# Side-chain edits in a minibinder against a Bacillaceae VWA-like protein

The target is a VWA-like domain-containing protein from Bacillaceae, possibly represented here by a single domain. Its site consists mostly of loops, with aromatic side chains set among charged ones. The binder is a helical protein of 80 residues. Every structure and binding outcome described here is computed rather than measured.

Target sequence: MSWQRELLKIMQKNKNKKVALAIDTSNSQTDQSLIEKLRTFIKEMNPDTTLIQADFKIRDISNVTEEKALTYYKHGKSSYTDVLEWANEEEIDTLLYVTDLTGYIYDELTLKPFIYWLVPDQFKPKAPFGKVLNIT

Starting binder sequence: GREVYEKLKEHPEISALAKAYQRRVRELLKNAPEPIIEEVFEAFDRVIESRVLGPNPPDLEAAQRDLQAVVEFAKKLVAQ

Folding the sequences together gives this model.
């Protein structure tokens, strides 16, 4: 099953839920056409989706329908903590997080949202929580 | 990134140390100017890479000393 079909199922299941899309901006090698395709799918299924740009911290919070350029930063590894804590506090039902998952995850977090890690390459990392979906 | 990530899985004690110090450095840098952020994280990554990619077994005590030095470096830069 292609990742587009799997994502479509995820988005259909979540059409009446509070959804956020976070993009890890610590790695400029992420295919921008893939990101735009992803934004388009999510926008069409849930136009209320919050869009987050983050590396080691949250850089921007907007809406998936906004025409906003992504700003990438050349730094060390990301930390997912800011976004995860934000999603928990905002009572997000489902968080989609685009990252290669080589950043820091703090295992002690107690999280309410369900997390889908959207990994844009063939690498299959293990996450301590949520589900990994490769989107190559 | 990925090579370091894979090597860190083989060294859970270094991995735990890196997490703890990355958290600390992150807090120091959250309001810092971008040139300072870049310089500190470059130093941080260099320490981790030297401890996990080298031919010798990782030295946990030396890694901690080097990471603490990165924290002190960050504090100095942020304070200016």

Each step edits the binder and is compared with the parent sequence, the best design up to that point.

## Ser15→Tyr and Leu29→Ile

The predicted binding verdict for Ser15→Tyr with Leu29→Ile is an improvement. Neither original helix 2 residue holds a steady contact. Tyr15 now rests against target Tyr104, while Ile29 stays unengaged. The aromatic pairing is the likelier cause, though it is not tested alone. Both edits enter the parent sequence.

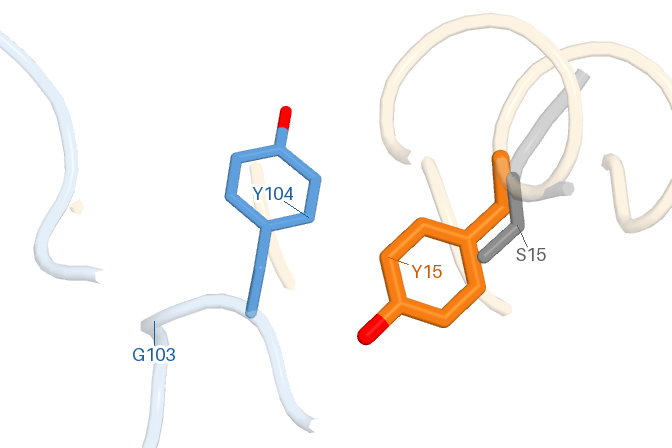
Ser15→Tyr beside target Gly103 and Tyr104, with the old side chain gray, the new one orange and target residues blue. Each close-up shows one of several predicted models, with close polar atoms joined by dashes; the text goes by what most predictions agree on, which may be fewer bonds.

## Lys30→Asp and Glu34→Pro

Once Lys30→Asp and Glu34→Pro are introduced, the binder is predicted to bind far more loosely. In the parent, loop residue Lys30 touches target Phe56 and makes a backbone hydrogen bond to Lys57, while Glu34 of helix 3 forms a salt bridge with target Arg59 and contacts Tyr73. The variant has no reliable placement, so either edit could be responsible. Both are discarded.

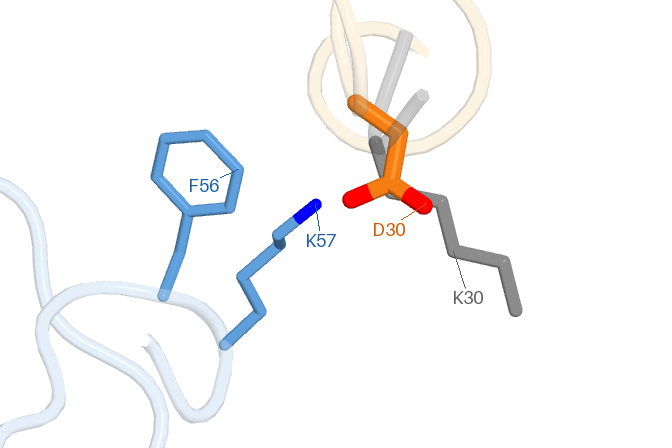
Lys30→Asp near target Phe56 and Lys57.

## Glu6→Lys and Lys19→Gly

With Glu6→Lys and Lys19→Gly in place, the modelled binder plausibly binds worse. Position 6 in helix 1 keeps its contact with target Phe123, but Gly19 only grazes target Tyr104, which Lys19 lay against. Glycine removes packing surface and may loosen helix 2. Neither edit is kept.

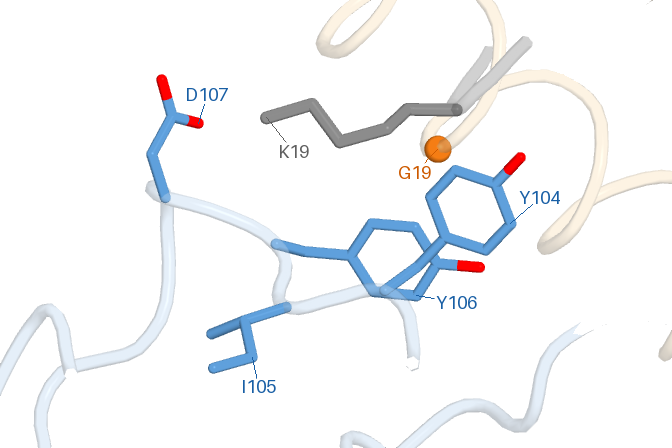
Lys19→Gly facing target Tyr104, Ile105, Tyr106 and Asp107.

## Arg26→Gly and Ile37→Lys

According to the prediction, the Arg26→Gly, Ile37→Lys variant binds far worse than the parent sequence. Arg26 of helix 2 and Ile37 of helix 3 both cover target Phe56. Arg26 also hydrogen-bonds to its backbone and pairs with target Asp82. Removing one side chain and charging the other probably spoils this greasy contact, and no dependable pose emerges. The parent stands.

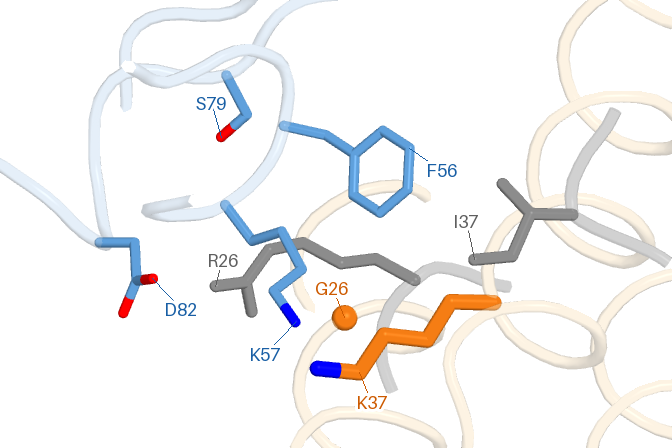
Arg26→Gly and Ile37→Lys with target Phe56, Lys57, Ser79 and Asp82.

## Leu8→Phe and Arg23→His

For Leu8→Phe with Arg23→His, predicted binding is about steady. Phe8 in helix 1 meets target Tyr104 more fully than leucine does. His23 in helix 2 stays against target Tyr106 and adds a backbone hydrogen bond to it, but loses the salt bridge to target Glu108. Gains and losses may cancel, and the edits are not retained.

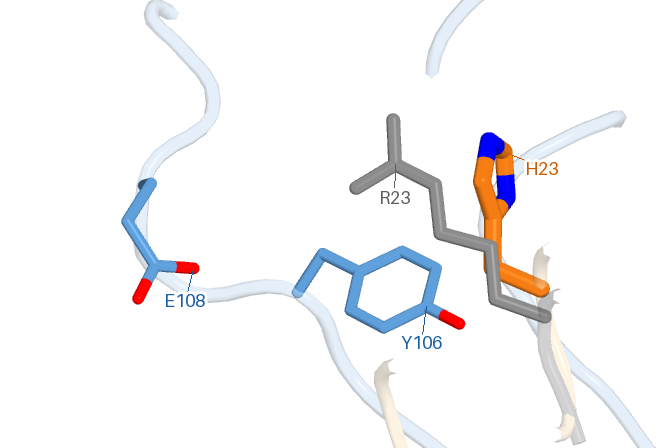
Arg23→His beside target Tyr106 and Glu108.

## Arg2→Val and Tyr15→Met

Once Arg2→Val and Tyr15→Met are made, the binder is expected to bind more loosely. Val2 in helix 1 still touches target Phe123 but cannot replace arginine's salt bridge to Asp121. Met15 loses steady contact with target Tyr104. Either loss could matter, and both edits are dropped.

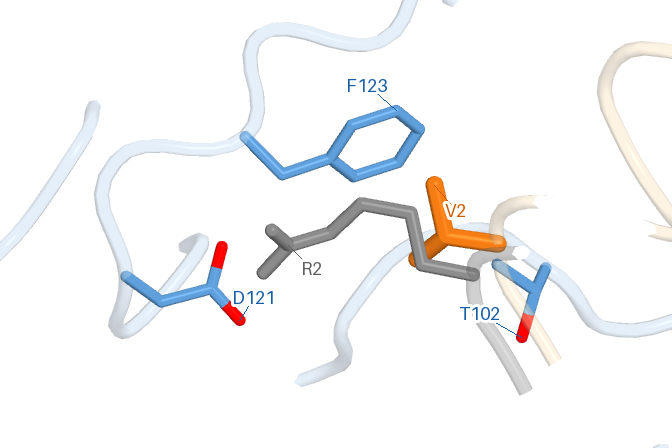
Arg2→Val near target Thr102, Asp121 and Phe123.

## Lys30→Tyr

With Lys30→Tyr in place, the binder is predicted to bind better. This loop position keeps its backbone hydrogen bond to target Lys57 and trades contact with Phe56 for packing against Lys57 and Asp82. It also hydrogen-bonds to Asp82. A broad, neutral ring probably suits this spot better than a positive charge beside the target's lysine. Tyr30 joins the parent sequence.

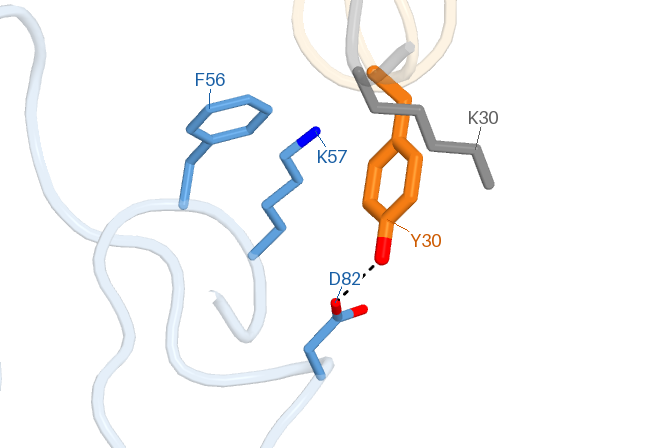
Lys30→Tyr among target Phe56, Lys57 and Asp82.

## Ile37→Asp and Ala43→Phe

The prediction has the Ile37→Asp, Ala43→Phe variant binding far worse, with no trustworthy pose. In the parent's helix 3, Ile37 lies against target Phe56 and His75, while Ala43 makes no steady contact. Burying a carboxylate against those rings is likely costly, although the bulky Phe43 could also disturb the binder. Both are set aside.

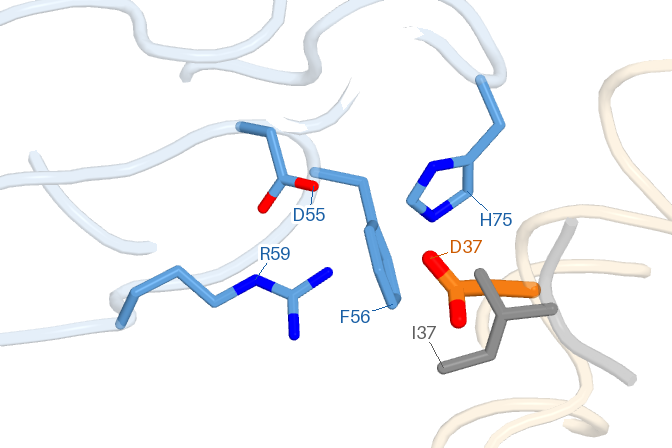
Ile37→Asp, laid onto the earlier design's pose, with target Asp55, Phe56, Arg59 and His75.

## Arg23→Gln

The computed verdict on Arg23→Gln is essentially unchanged binding. Glutamine preserves the packing against target Tyr106 and gives up the salt bridge to Glu108, suggesting that this charge pair contributes little. The parent keeps Arg23.

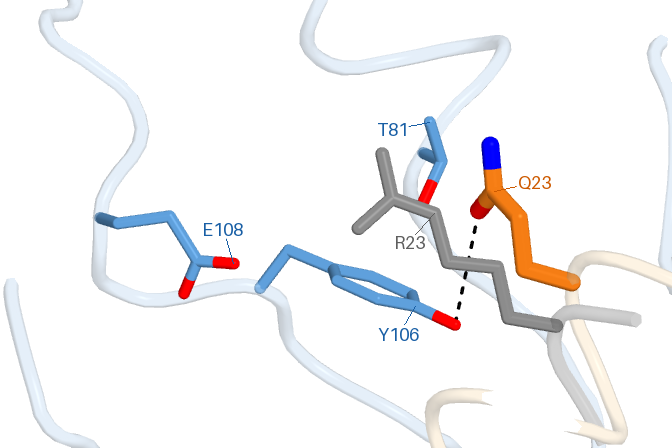
Arg23→Gln with target Thr81, Tyr106 and Glu108.

## Glu34→Phe

Once Glu34→Phe is introduced, the modelled binder holds the target far more loosely. Phe34 sits against target Tyr73 and His75, but the salt bridge to Arg59 and hydrogen bond to His75 disappear. New contacts from binder Phe41 and Asp45 to target Lys77 do not compensate. A large nonpolar ring appears ill suited to this polar spot, and Glu34 stays.

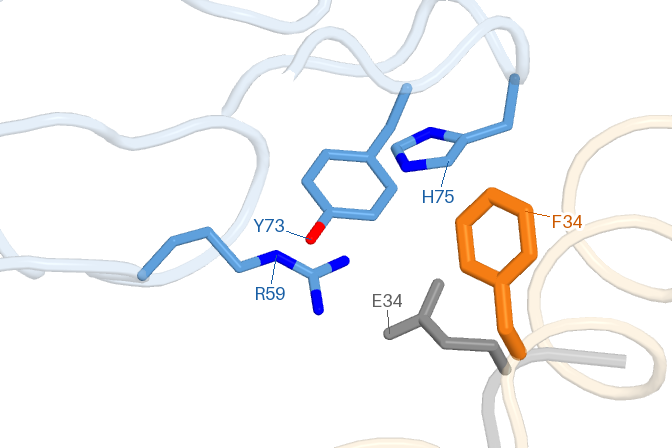
Glu34→Phe beside target Arg59, Tyr73 and His75.

## Arg26→Tyr and Tyr30→Leu

With Arg26→Tyr and Tyr30→Leu, the binder is expected to bind far worse. Tyr26 contacts target Phe56 and Ser79 but loses arginine's bonds to Asp82 and the Phe56 backbone. Leu30 keeps its hold on target Lys57 but no longer reaches Asp82. Binder Glu34 and Ile37 also let go of target His75, so the new ring may be crowding the interface. The parent is unchanged.

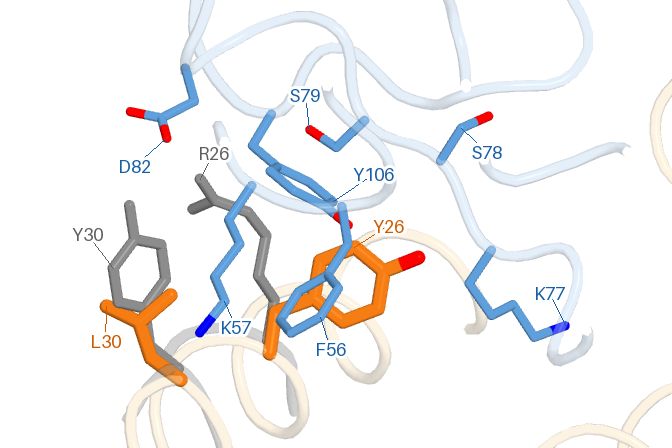
Arg26→Tyr and Tyr30→Leu with target Phe56, Lys57, Lys77, Ser78, Ser79, Asp82 and Tyr106.

## Glu34→Thr and Glu38→Ser

According to the prediction, the Glu34→Thr, Glu38→Ser variant binds worse. Thr34 retains target Tyr73 but loses the bonds to Arg59 and His75. Ser38, one helical turn along, exchanges packing on target His75 for a hydrogen bond to the Lys74 backbone. The shorter side chains probably leave this edge less well held, and neither is kept.

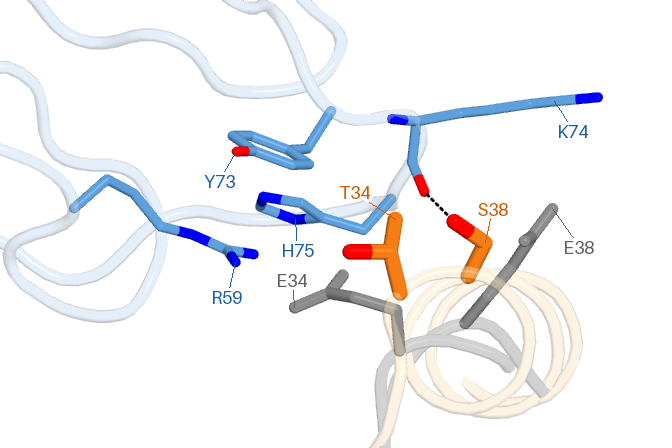
Glu34→Thr and Glu38→Ser facing target Arg59, Tyr73, Lys74 and His75.

## Arg26→Tyr and Ile37→Arg

For Arg26→Tyr with Ile37→Arg, predicted binding is greatly worsened. Both original residues contact target Phe56, and the variant cannot be placed with confidence. Arg37 would bring a charge to that ring, close to target Arg59, but Tyr26 may share the blame. Both edits are discarded.

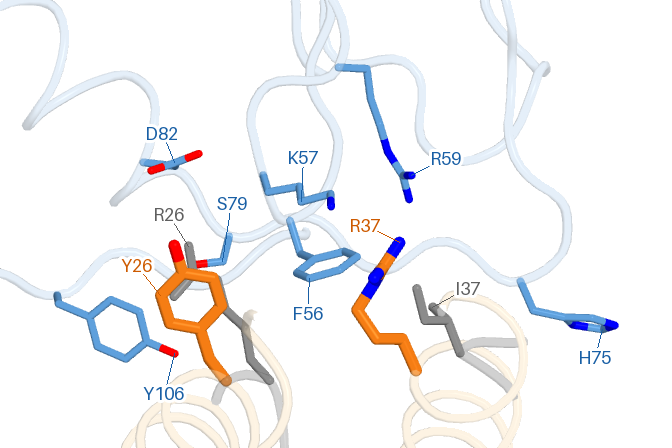
Arg26→Tyr and Ile37→Arg with target Phe56, Lys57, Arg59, His75, Ser79, Asp82 and Tyr106.

## Arg26→Ser and Ile37→Val

Once Arg26→Ser and Ile37→Val are made, the binder is predicted to bind more tightly. Both smaller residues still touch target Phe56, although position 26 loses its polar bonds, including the Asp82 salt bridge, and position 37 leaves target His75. Elsewhere, binder Lys19 hydrogen-bonds to the backbone of target Ile105, and binder Gln22 engages target Lys77 and Ser78. Reduced bulk may let helix 2 settle more favorably. Both edits enter the parent sequence.

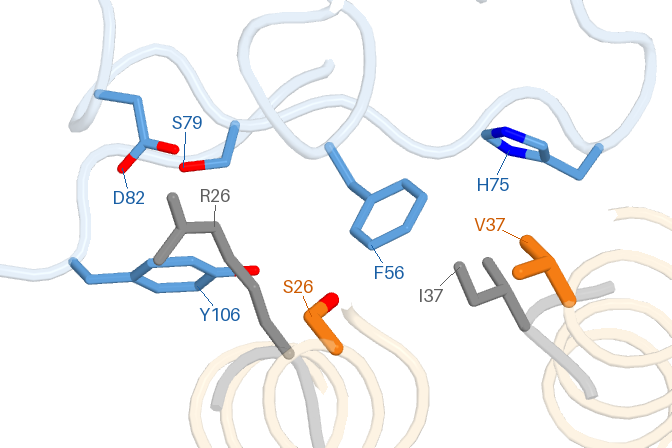
Arg26→Ser and Ile37→Val with target Phe56, His75, Ser79, Asp82 and Tyr106.

## Glu34→Ser and Val37→Phe

With Glu34→Ser and Val37→Phe in place, the modelled binder plausibly binds about the same. Ser34 keeps target Tyr73 but loses the Arg59 salt bridge, while Phe37 spreads across target Phe56, Arg59, Tyr73 and His75. The wider packing may offset the lost charge pair, which is evidently dispensable in this combination. The parent stands.

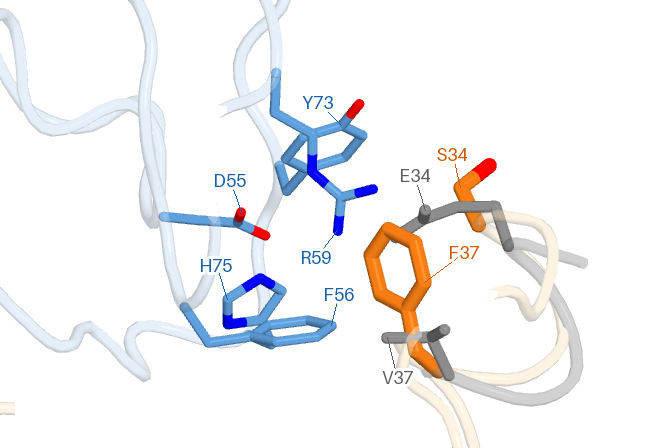
Val37→Phe and Glu34→Ser with target Asp55, Phe56, Arg59, Tyr73 and His75.

## Tyr30→Asp and Phe41→Met

The prediction puts the Tyr30→Asp, Phe41→Met variant far below the parent sequence. Asp30 adds salt bridges to target Lys57 and Arg59. In helix 3, however, Phe41 spans target Phe56, His75 and Lys77, and methionine retains only Lys77. The binder shifts, and its Gln22 loses contacts. The charge pairs apparently cannot replace the rings, and both edits are dropped.

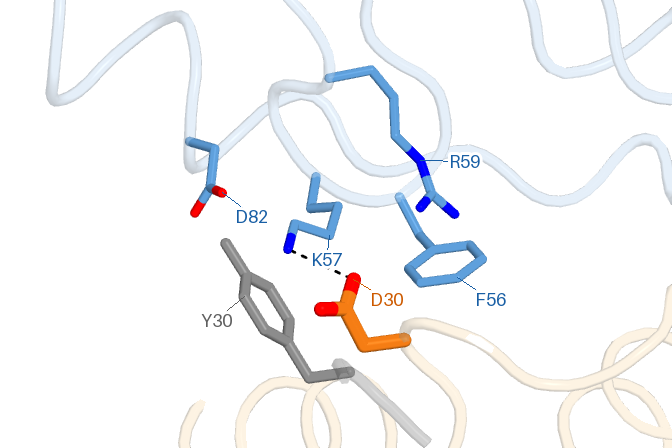
Tyr30→Asp near target Phe56, Lys57, Arg59 and Asp82.

## Ala18→Gln and Phe41→Thr

The computed verdict on Ala18→Gln with Phe41→Thr is much weaker binding. Gln18 in helix 2 contacts target Tyr104 more fully than alanine, but Thr41 leaves target Phe56 and Lys77 and merely brushes His75 and Gly76. The pose moves again, and binder Tyr15 loses target Tyr104. Both replacements of Phe41 thus accompany a shift, suggesting that its ring seats the binder. Neither edit is kept.

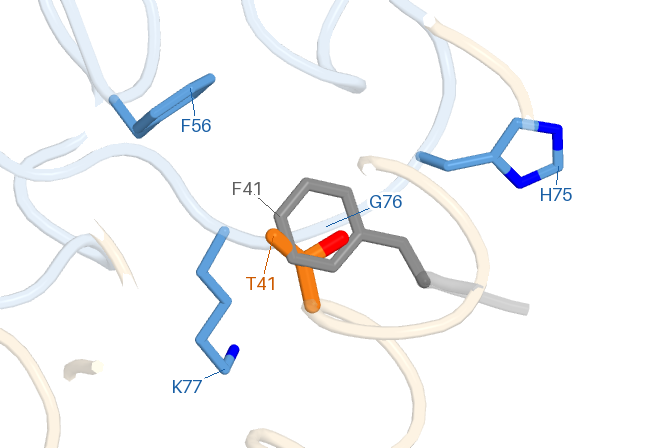
Phe41→Thr beside target Phe56, His75, Gly76 and Lys77.

## Gln22→His and Tyr30→Trp

Once Gln22→His and Tyr30→Trp are introduced, the binder is expected to bind more tightly. His22 in helix 2 gives up target Lys77 and Ser78, lies against both Tyr104 and Tyr106, and keeps the hydrogen bond to Tyr106. Trp30 preserves the Lys57 contacts and extends to target Phe56 and Asp82. Binder Ser26 also gains a hydrogen bond to target Tyr106. Broader ring packing at either position could explain the gain, and both edits are carried forward.

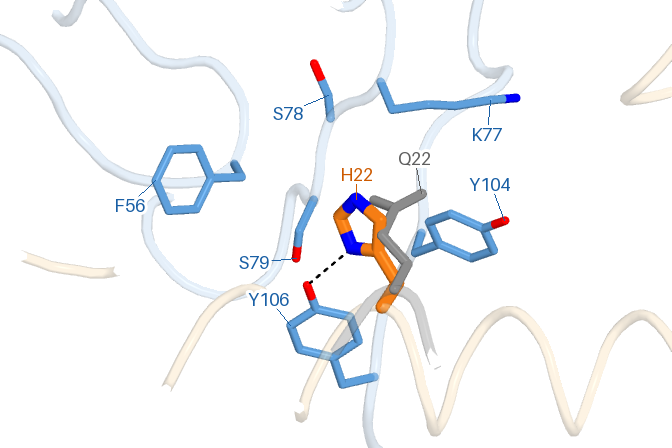
Gln22→His with target Phe56, Lys77, Ser78, Ser79, Tyr104 and Tyr106.

## The final design

The best design overall carries Ser15→Tyr, Gln22→His, Arg26→Ser, Leu29→Ile, Lys30→Trp and Ile37→Val. It is predicted to bind far better than the starting binder, with a confidently modelled interface.

Final binder sequence: GREVYEKLKEHPEIYALAKAYHRRVSELIWNAPEPIVEEVFEAFDRVIESRVLGPNPPDLEAAQRDLQAVVEFAKKLVAQ

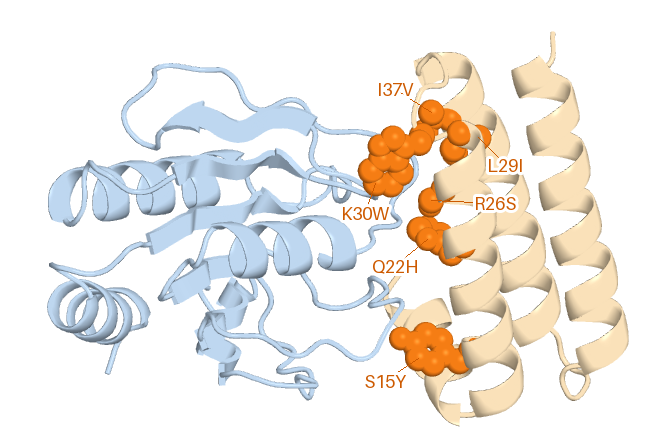
The final complex, with the target pale blue, the binder pale orange and side chains that differ from the start as orange spheres.

## What the predictions favor

The predictions favor close packing around two aromatic patches. Target Phe56 is surrounded by binder Ser26, Ile29, Trp30, Val37 and Phe41. The preferred pattern is serine rather than a bulky ring at 26, a large aromatic at 30, a nonpolar residue at 37 and phenylalanine at 41. Target Tyr104 and Tyr106 are covered by helix 2, with rings favored at 15 and 22 and a long side chain at 19.

At the edges, binder Arg2 pairs with target Asp121 and binder Glu34 with target Arg59. Both are worth keeping, although Ser34 is tolerated alongside Phe37. Position 23 accepts arginine, glutamine or histidine.

The clearest edit to avoid is phenylalanine at 34. Charge at 37, aspartate at 30, tyrosine at 26, glycine at 19 or 26, proline at 34 and smaller residues at 41 also accompany weaker predicted binding, though each is tested only alongside another edit.